Scientist: The target is a SEC-C domain-containing protein from Prolixibacteraceae, possibly just one domain of it, and the binder is an 83-residue minibinder.

Target sequence: MLEYIRNEWENVKSSYEKLGDLESVKGGWESEGEIKIIDSERVLWKTFSVKIYIPFNYPKTLPSISETGNAIPKEEDWHVNHDGSCCVGPNTKIYRKLNHNITLKRWLDIVVLPYLFDQVHKLENGFYIGKEHSHGKNGLVNDYKEWWQLDSDNEVINKLELITKKIKYPRNSPCFCGSNNKYKRCHLFAKTFSNIPIEIFKDDLTMILSESATIRITNRFKAPRAQA

Starting binder: QKKEDKFSFFGAHGYLAFLMYYIFSNFSRKEIIEILKEIKERFPGNKELPPLLAELIAALEDSDDSFESVFKDFRRRLRRRRQ

A model of the two together, with the target as the first chain:
Amino acid sequence: MLEYIRNEWENVKSSYEKLGDLESVKGGWESEGEIKIIDSERVLWKTFSVKIYIPFNYPKTLPSISETGNAIPKEEDWHVNHDGSCCVGPNTKIYRKLNHNITLKRWLDIVVLPYLFDQVHKLENGFYIGKEHSHGKNGLVNDYKEWWQLDSDNEVINKLELITKKIKYPRNSPCFCGSNNKYKRCHLFAKTFSNIPIEIFKDDLTMILSESATIRITNRFKAPRAQA
Amino acid sequence: QKKEDKFSFFGAHGYLAFLMYYIFSNFSRKEIIEILKEIKERFPGNKELPPLLAELIAALEDSDDSFESVFKDFRRRLRRRRQ
């Protein structure tokens, strides 16, 4: 285990005392334990059993967390991915929140804890805090539209292709949005953080293209097959 | 325990304490105001919480002080009224 991962995890355990030590697993490290949801008056609202996975290439791939105590329904409307992991947001949004200081403790404090607080709120009151935006497959493209101030899926796709193919779009050329304004005065300010790994944009583009193309196809591919 | 009982046990004070950590971690002042307005509309049968949220929203709109400072002062005033 890399020395900086060990040091970061010791810092995590100082605040998350019920999380276990990291153990080697396929592709990374894993910890099992509990996270307590405690309010500003130190009242305990819920204790979640969790499993945290840290990939070997962290921070180029973000960690994941799964709730293992069956407290959160494993459904898209409850923001649980198909693999059982918690859907804590689009990866580019998470990198934007962490900004230039990516640590495991900050990921827990500013990404995971708010997700778990929101789950407690929905369990208690029947709805999430804040606006419920589209989640899962559609939420990704909508987050890019909001972030980059774009109006259509195609504009998002065009920008992602520029980023992922490392195409230098001329600053004085007509903008890719079709507005006929110069790129430098139209969408150059759509924020691409230099600290976001290009692989994240590639993975997101792949998912968006799959969603755009596949509604009819997924119905056919979801048909049951004989299972072993 | 029923959700009604949870609100009675902690009341509006407990609910706001729950929100404080979440709000500080995630949202701008403008976003916090929008969230509080939405929550105020989601509890139409609760007679205690919506007026308190309206007061907190007004305090945030009327002050340039930090959210934490505004909220601490609001909570102090709330405790005095519940005696």

What is the site like?

Colleague: It combines a helical stretch of the target, including Pro114, Phe117, Asp118, Val120 and His121, with the strand residue Trp45 and loops carrying Asp39, Ser40, Glu41 and Phe127 to Gly130. Nothing here is measured: all structures and effects on binding are model predictions.

Scientist: What does Phe18Tyr + Tyr21Met + Glu34Trp do to the starting binder?

Colleague: It is predicted to impair binding severely. Originally, Phe18 in binder helix 1 nestles against the target's Trp45, Phe117, Val120 and His121, and Tyr21 meets Leu113 and Phe117. Glu34, in helix 2, only grazes the target. The mutant has no reliable placement. A hydroxyl may suit the largely nonpolar surroundings of position 18 poorly, but any of the substitutions could be responsible.

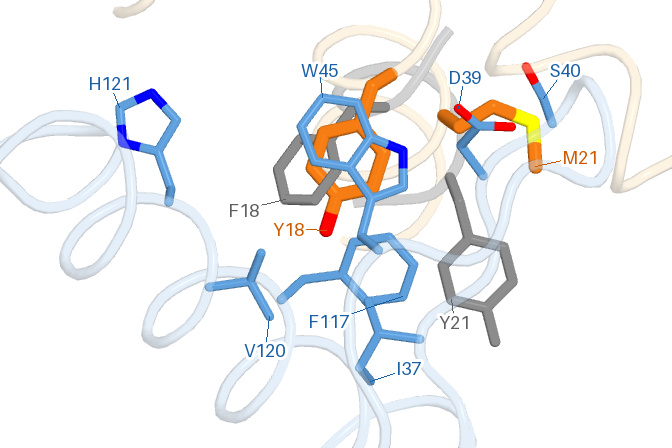
Phe18Tyr and Tyr21Met overlaid on the earlier pose near Trp45, Phe117 and His121, with old side chains gray, new ones orange and target residues blue. Here and below, any dashes link polar atoms that lie close in one sampled model; the discussion ignores those that don't recur across predictions.

Scientist: And Tyr15Phe + Ala17Arg + Asn26Trp, all in helix 1?

Colleague: That ranks far worse, with no dependable pose. Phenylalanine lacks the hydroxyl with which Tyr15 probably hydrogen-bonds to the target's His121. Arginine may crowd the spot where Ala17 fits against the target's Asp39 to Glu41 loop, and tryptophan replaces an asparagine that hydrogen-bonds to target Lys97. These effects can't be separated.

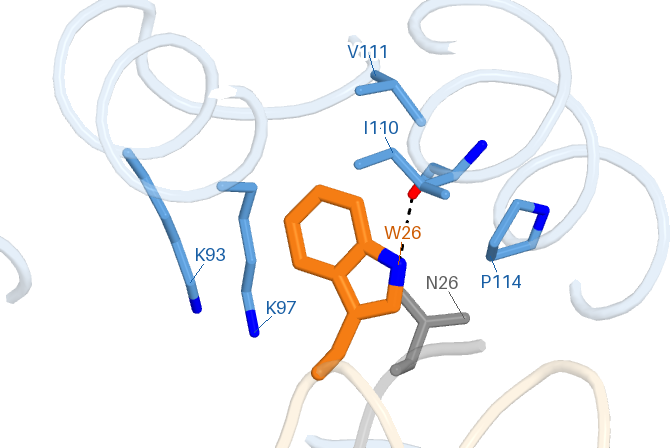
Asn26Trp beside target Lys93, Lys97, Ile110 and Pro114.

Scientist: What about Tyr15Asp alone?

Colleague: The prediction is that it is highly damaging. Tyr15 both lies against the target's His121 and hydrogen-bonds to it, whereas the mutant can't be placed with confidence. Aspartate is short and charged, so I infer that the ring's reach and surface matter here.

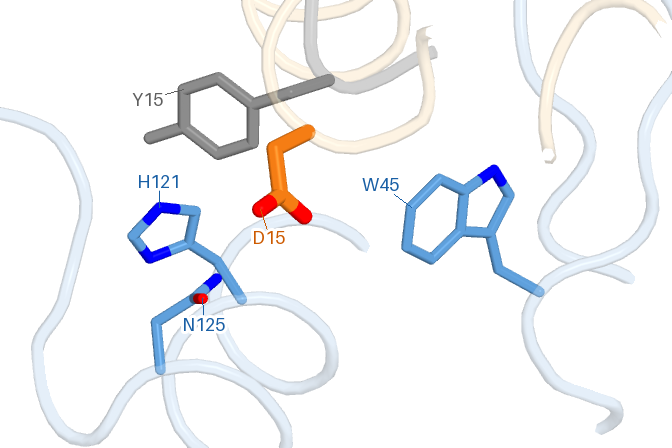
Tyr15Asp overlaid on the earlier pose near target Trp45, His121 and Asn125.

Scientist: How does Tyr22Gly fare, further along that helix?

Colleague: It is predicted to be tolerated, with no real gain, so the start remains the working design. Tyr22 covers the target's Pro114, Asp118 and Ile129, while glycine merely brushes Phe117, and the binder's Asn26 loses its hydrogen bond too. Binder Ile23 and Ile35 now reach Ile129, and Tyr21 reaches Ile38, which may compensate.

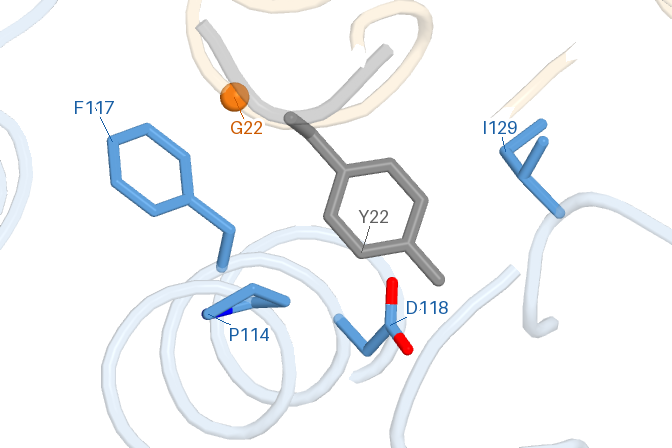
Tyr22Gly with target Pro114, Phe117, Asp118 and Ile129.

Scientist: And Lys6Arg, in the binder's N-terminal loop?

Colleague: The ranking hardly moves. Lys6 only skims the target's Trp45 and Glu124, and arginine keeps the charge without forming a lasting contact.

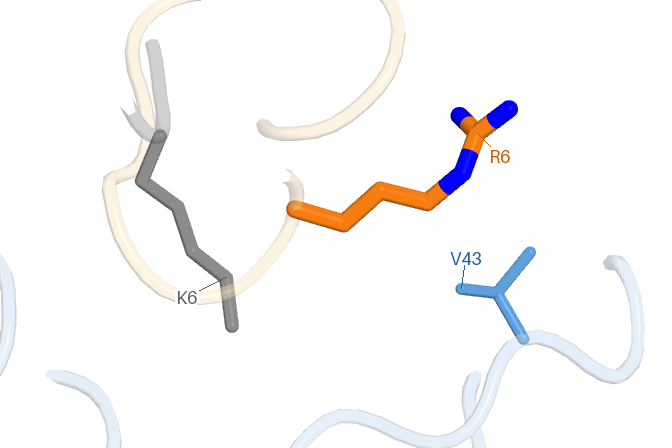
Lys6Arg near target Val43, with the old binder overlaid on the new pose.

Scientist: Suppose it is Lys6Arg + Phe18Tyr + Glu34Met?

Colleague: That is predicted to be harmful, and the pose becomes uncertain. Lys6Arg is neutral alone and Glu34 is peripheral, so suspicion falls on adding a hydroxyl to Phe18 amid the target's aromatic rings. Both mutants carrying Tyr18 rank worse, though both also change position 34.

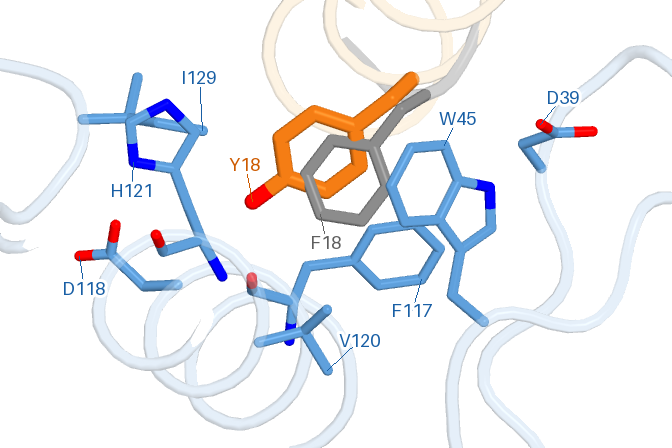
Phe18Tyr overlaid on the earlier pose among target Trp45, Phe117, Val120 and His121.

Scientist: What happens with Glu4Leu + Met20Gln + Asn26Arg?

Colleague: This is predicted to improve binding, and it becomes the working design. In helix 1, Gln20 keeps methionine's contact with the target's Ser40 and adds a hydrogen bond through its polar character. Arg26 stays against Pro114 and trades the Lys97 hydrogen bond for a salt bridge to Asp118. Loop position 4 has no stable contact either way. The polar pairings are plausible contributors, but neither is tested alone.

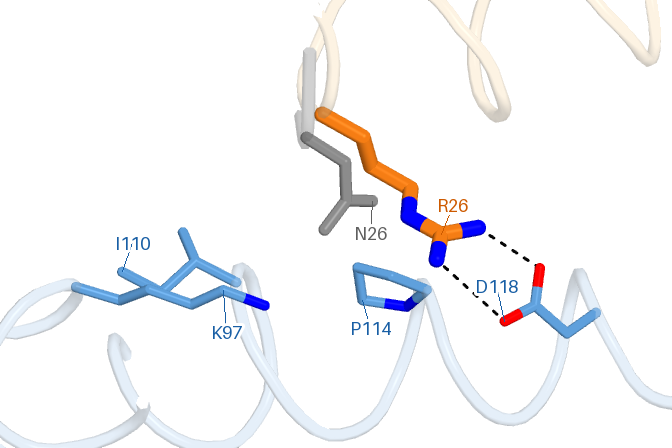
Asn26Arg with target Lys97, Pro114 and Asp118.

Scientist: From there, what does Leu4Phe do?

Colleague: It ranks about level, so leucine stays. The ring only just reaches the target's Glu124, while the binder's Lys3 loses its contact there. Extra hydrophobic bulk seems to have little to rest against.

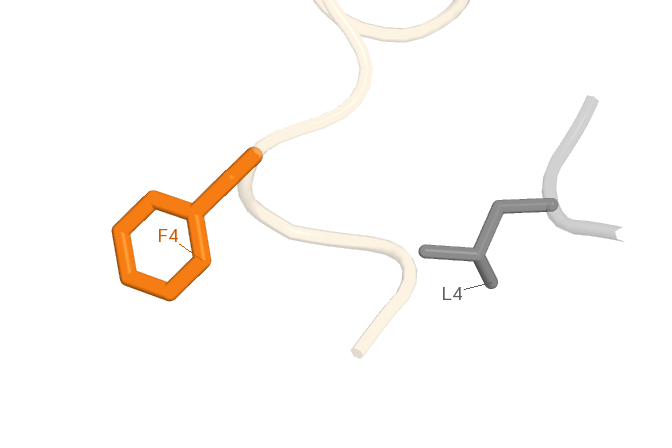
Leu4Phe, with the old binder overlaid on the new pose and no target residue close enough to draw.

Scientist: And His13Asn + Ala17Thr + Arg79Asp?

Colleague: Together they are predicted to impair binding. Position 13, in helix 1, has no persistent contact before or after. Thr17 still touches the target's Asp39 and Glu41 but loses alanine's backbone hydrogen bond to Ser40, and the binder's Gln20 loses its bond to that serine too. In helix 4, Asp79 gives up arginine's salt bridge to Glu41. A branched side chain may fit that loop poorly, or the charge reversal may be the cost.

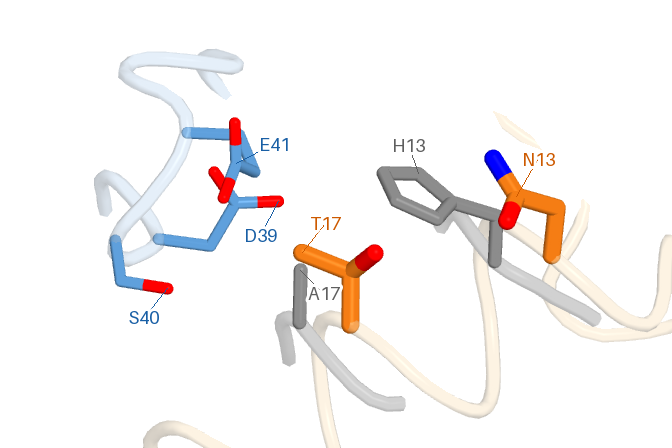
Ala17Thr and His13Asn by target Asp39, Ser40 and Glu41.

Scientist: What about Glu38Leu, in helix 2?

Colleague: It ranks worse. Glu38 has only a glancing contact with the target's Gly130, and leucine has none that lasts. The binder's Ile35 also leaves Ile129, and Lys3 leaves Glu124. A polar residue may suit this edge better, but such small contact changes don't fully explain the result.

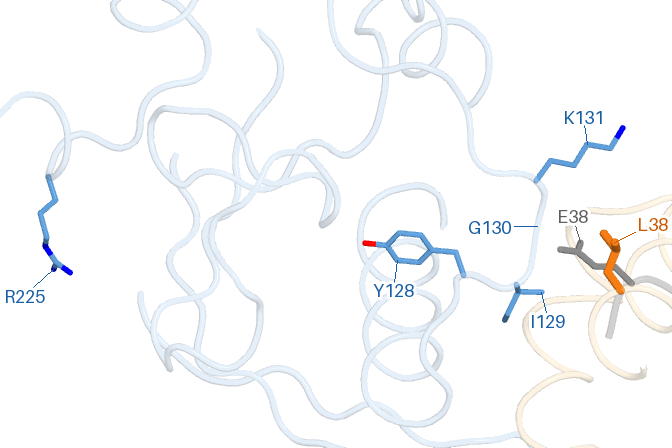
Glu38Leu near target Ile129, Gly130 and Lys131.

Scientist: How does Phe10Tyr + Gln20Met + Arg26Phe compare?

Colleague: It is predicted to be harmless but no better, and isn't kept. Met20 loses hold of the target's Ser40. Phe26 gives up the Asp118 salt bridge and lies against Leu113 and Pro114, while loop residue Tyr10 finds Val43, which phenylalanine didn't hold. New nonpolar contacts may offset the lost polar ones, so neither polar pairing looks indispensable.

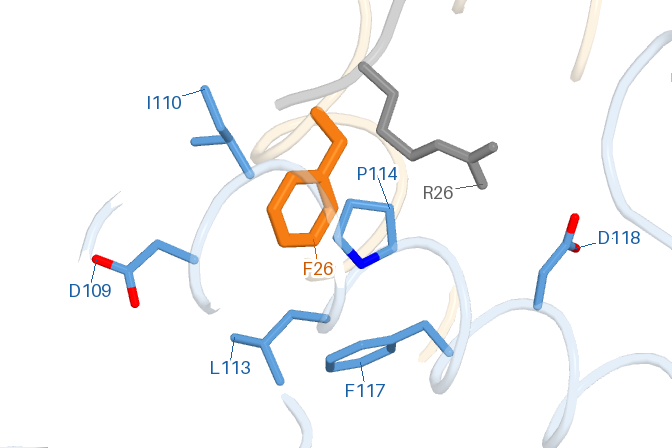
Arg26Phe with target Leu113, Pro114 and Asp118.

Scientist: And Lys6Ala?

Colleague: Predicted binding is essentially unchanged. In the working design, Lys6 forms a salt bridge with the target's Glu124, and alanine removes it. An ion pair from a loop, probably exposed to water, may be worth little.

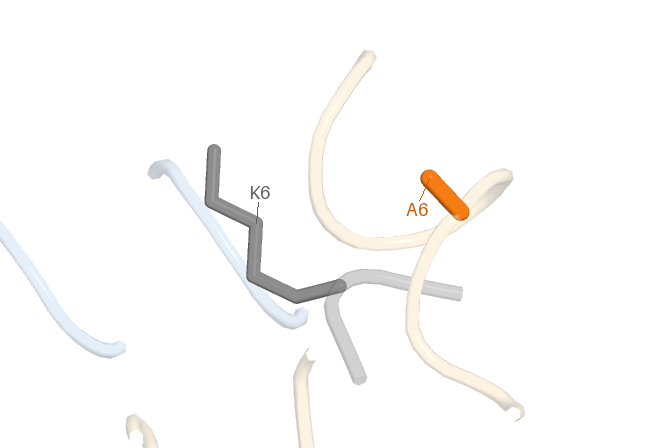
Lys6Ala, with the old binder overlaid on the new pose and no target residue close enough to draw.

Scientist: What does Phe9Lys do in the same loop?

Colleague: It is predicted to be advantageous, and joins the working design. Phe9 has no regular partner, whereas Lys9 hydrogen-bonds to the backbone of the target's Leu44 and lies along Trp45. Lysine suits such a spot, offering a hydrocarbon stem and a polar tip. The binder's Ser8 and Phe10 also gain contacts, with Trp45 and Val43 respectively, so the loop may settle better as a whole.

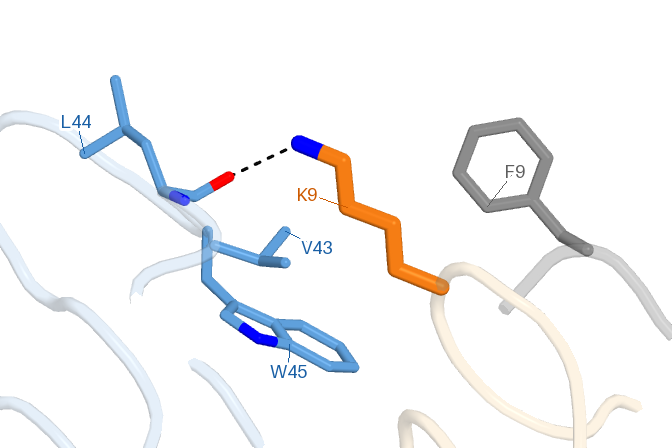
Phe9Lys by target Val43, Leu44 and Trp45, with the old binder overlaid on the new pose.

Scientist: And Ala17His + Phe18His + Arg26Trp?

Colleague: That is predicted to be very damaging. The pose shifts, and His17 hydrogen-bonds to the target's Ser40 but loses alanine's fit against Asp39 and Glu41. His18 keeps Trp45 and Phe117 and picks up Asp39, but loses Val120 and His121. Trp26 leaves Asp118 and spreads over Lys93, Lys97, Ile110, Val111 and Pro114, while the binder's Lys9 lets go. I suspect the disturbed central fit outweighs tryptophan's broad contact, though tryptophan could itself drive the shift.

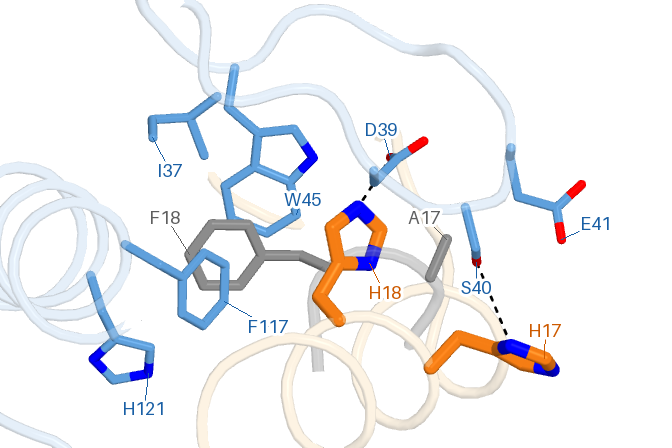
Phe18His and Ala17His among target Asp39, Ser40, Trp45, Phe117 and His121.

Scientist: What about Tyr21Glu, in helix 1?

Colleague: It is predicted to be helpful, and is carried forward. Glutamate retains tyrosine's contacts with the target's Asp39 and Phe117 but drops Ser40. The binder's loop also loses its contacts at positions 8 and 10 and the Lys9 hydrogen bond. None of that explains the gain, especially with an acid beside Asp39. Relief of crowding is only a guess.

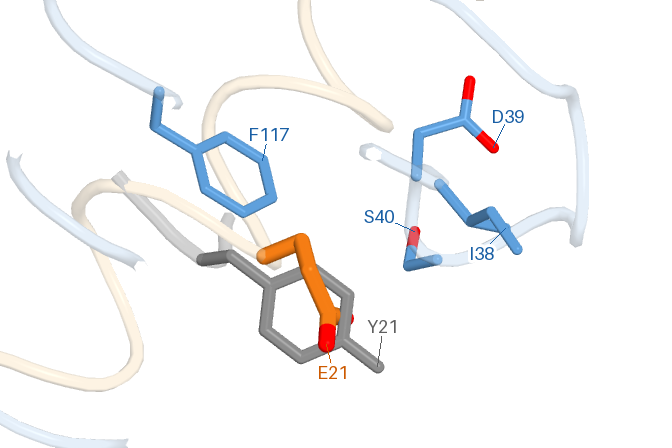
Tyr21Glu beside target Asp39, Ser40 and Phe117.

Scientist: How does Ile23Phe + Phe43Tyr + Arg75Met fare?

Colleague: It ranks much the same, so the working design stands. In helix 1, Phe23 loses isoleucine's faint touch on the target's Ile129. Loop residue Tyr43 stays on Phe127 and hydrogen-bonds to Asn125, where phenylalanine only made contact. Met75, in helix 4, can't keep arginine's salt bridge to Glu41, but the binder's His13 now hydrogen-bonds there. Binder Glu38 and Ile39 lose their hold on target Gly130 and Ile129. Gains and losses may cancel.

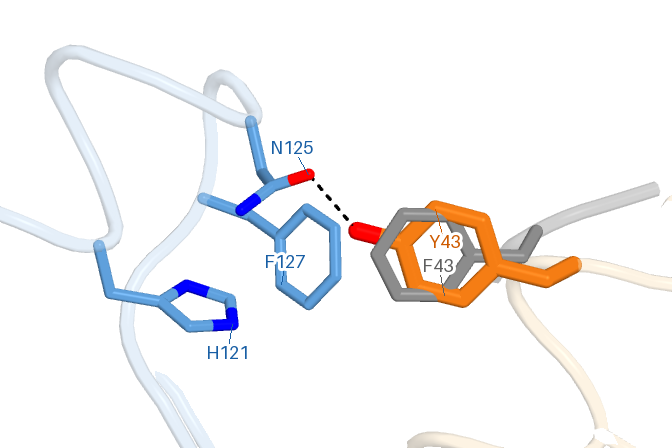
Phe43Tyr with target His121, Asn125 and Phe127.

Scientist: And Gln1Met?

Colleague: No appreciable change is predicted, and it isn't adopted. Neither residue engages the target steadily from the binder's N-terminal tip.

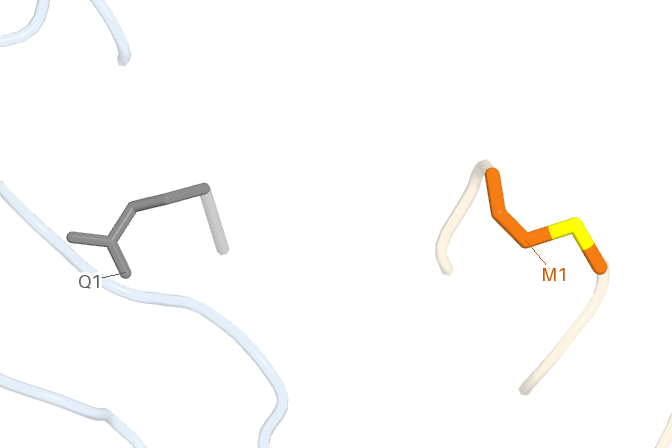
Gln1Met, with the old binder overlaid on the new pose and no target residue close enough to draw.

Scientist: So which design is best overall?

Colleague: The one carrying Glu4Leu + Phe9Lys + Met20Gln + Tyr21Glu + Asn26Arg. It ranks far better than the start, with a confidently predicted interface.

Its sequence is: QKKLDKFSKFGAHGYLAFLQEYIFSRFSRKEIIEILKEIKERFPGNKELPPLLAELIAALEDSDDSFESVFKDFRRRLRRRRQ

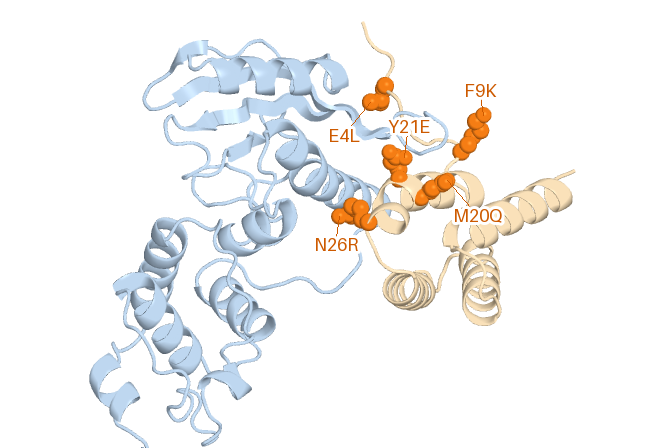
The final complex, with the target pale blue, the binder pale orange and side chains that differ from the start as orange spheres.

Scientist: What does this target want from a binder?

Colleague: The predictions favor an interface built on binder helix 1: tyrosine at 15 against the target's His121, phenylalanine at 18 among Trp45, Phe117, Val120 and His121, and a small alanine at 17 that lets the backbone pair with Ser40. Only Tyr15 is tested alone, but every mutant altering one of these ranks worse.

Around them, the predictions favor binder Glu21 over tyrosine, Lys9 over phenylalanine and Glu38 over leucine, the glutamate at 38 ending up hydrogen-bonded to the target's Gly130 backbone. Lys9 and Arg26 don't retain their polar pairings in the final model, so those are uncertain guides. Binder Gln20 on Ser40, Arg26 on Pro114, Arg42 and Phe43 on Phe127, and Arg75 paired with Glu41 add support. Positions 1, 4, 6 and even 22 appear forgiving.

They argue against aspartate at 15 or leucine at 38 and, less firmly, against bulk at 17, polar rings at 18, tryptophan at 26 or an acid at 79 in place of the arginine that initially meets the target's Glu41.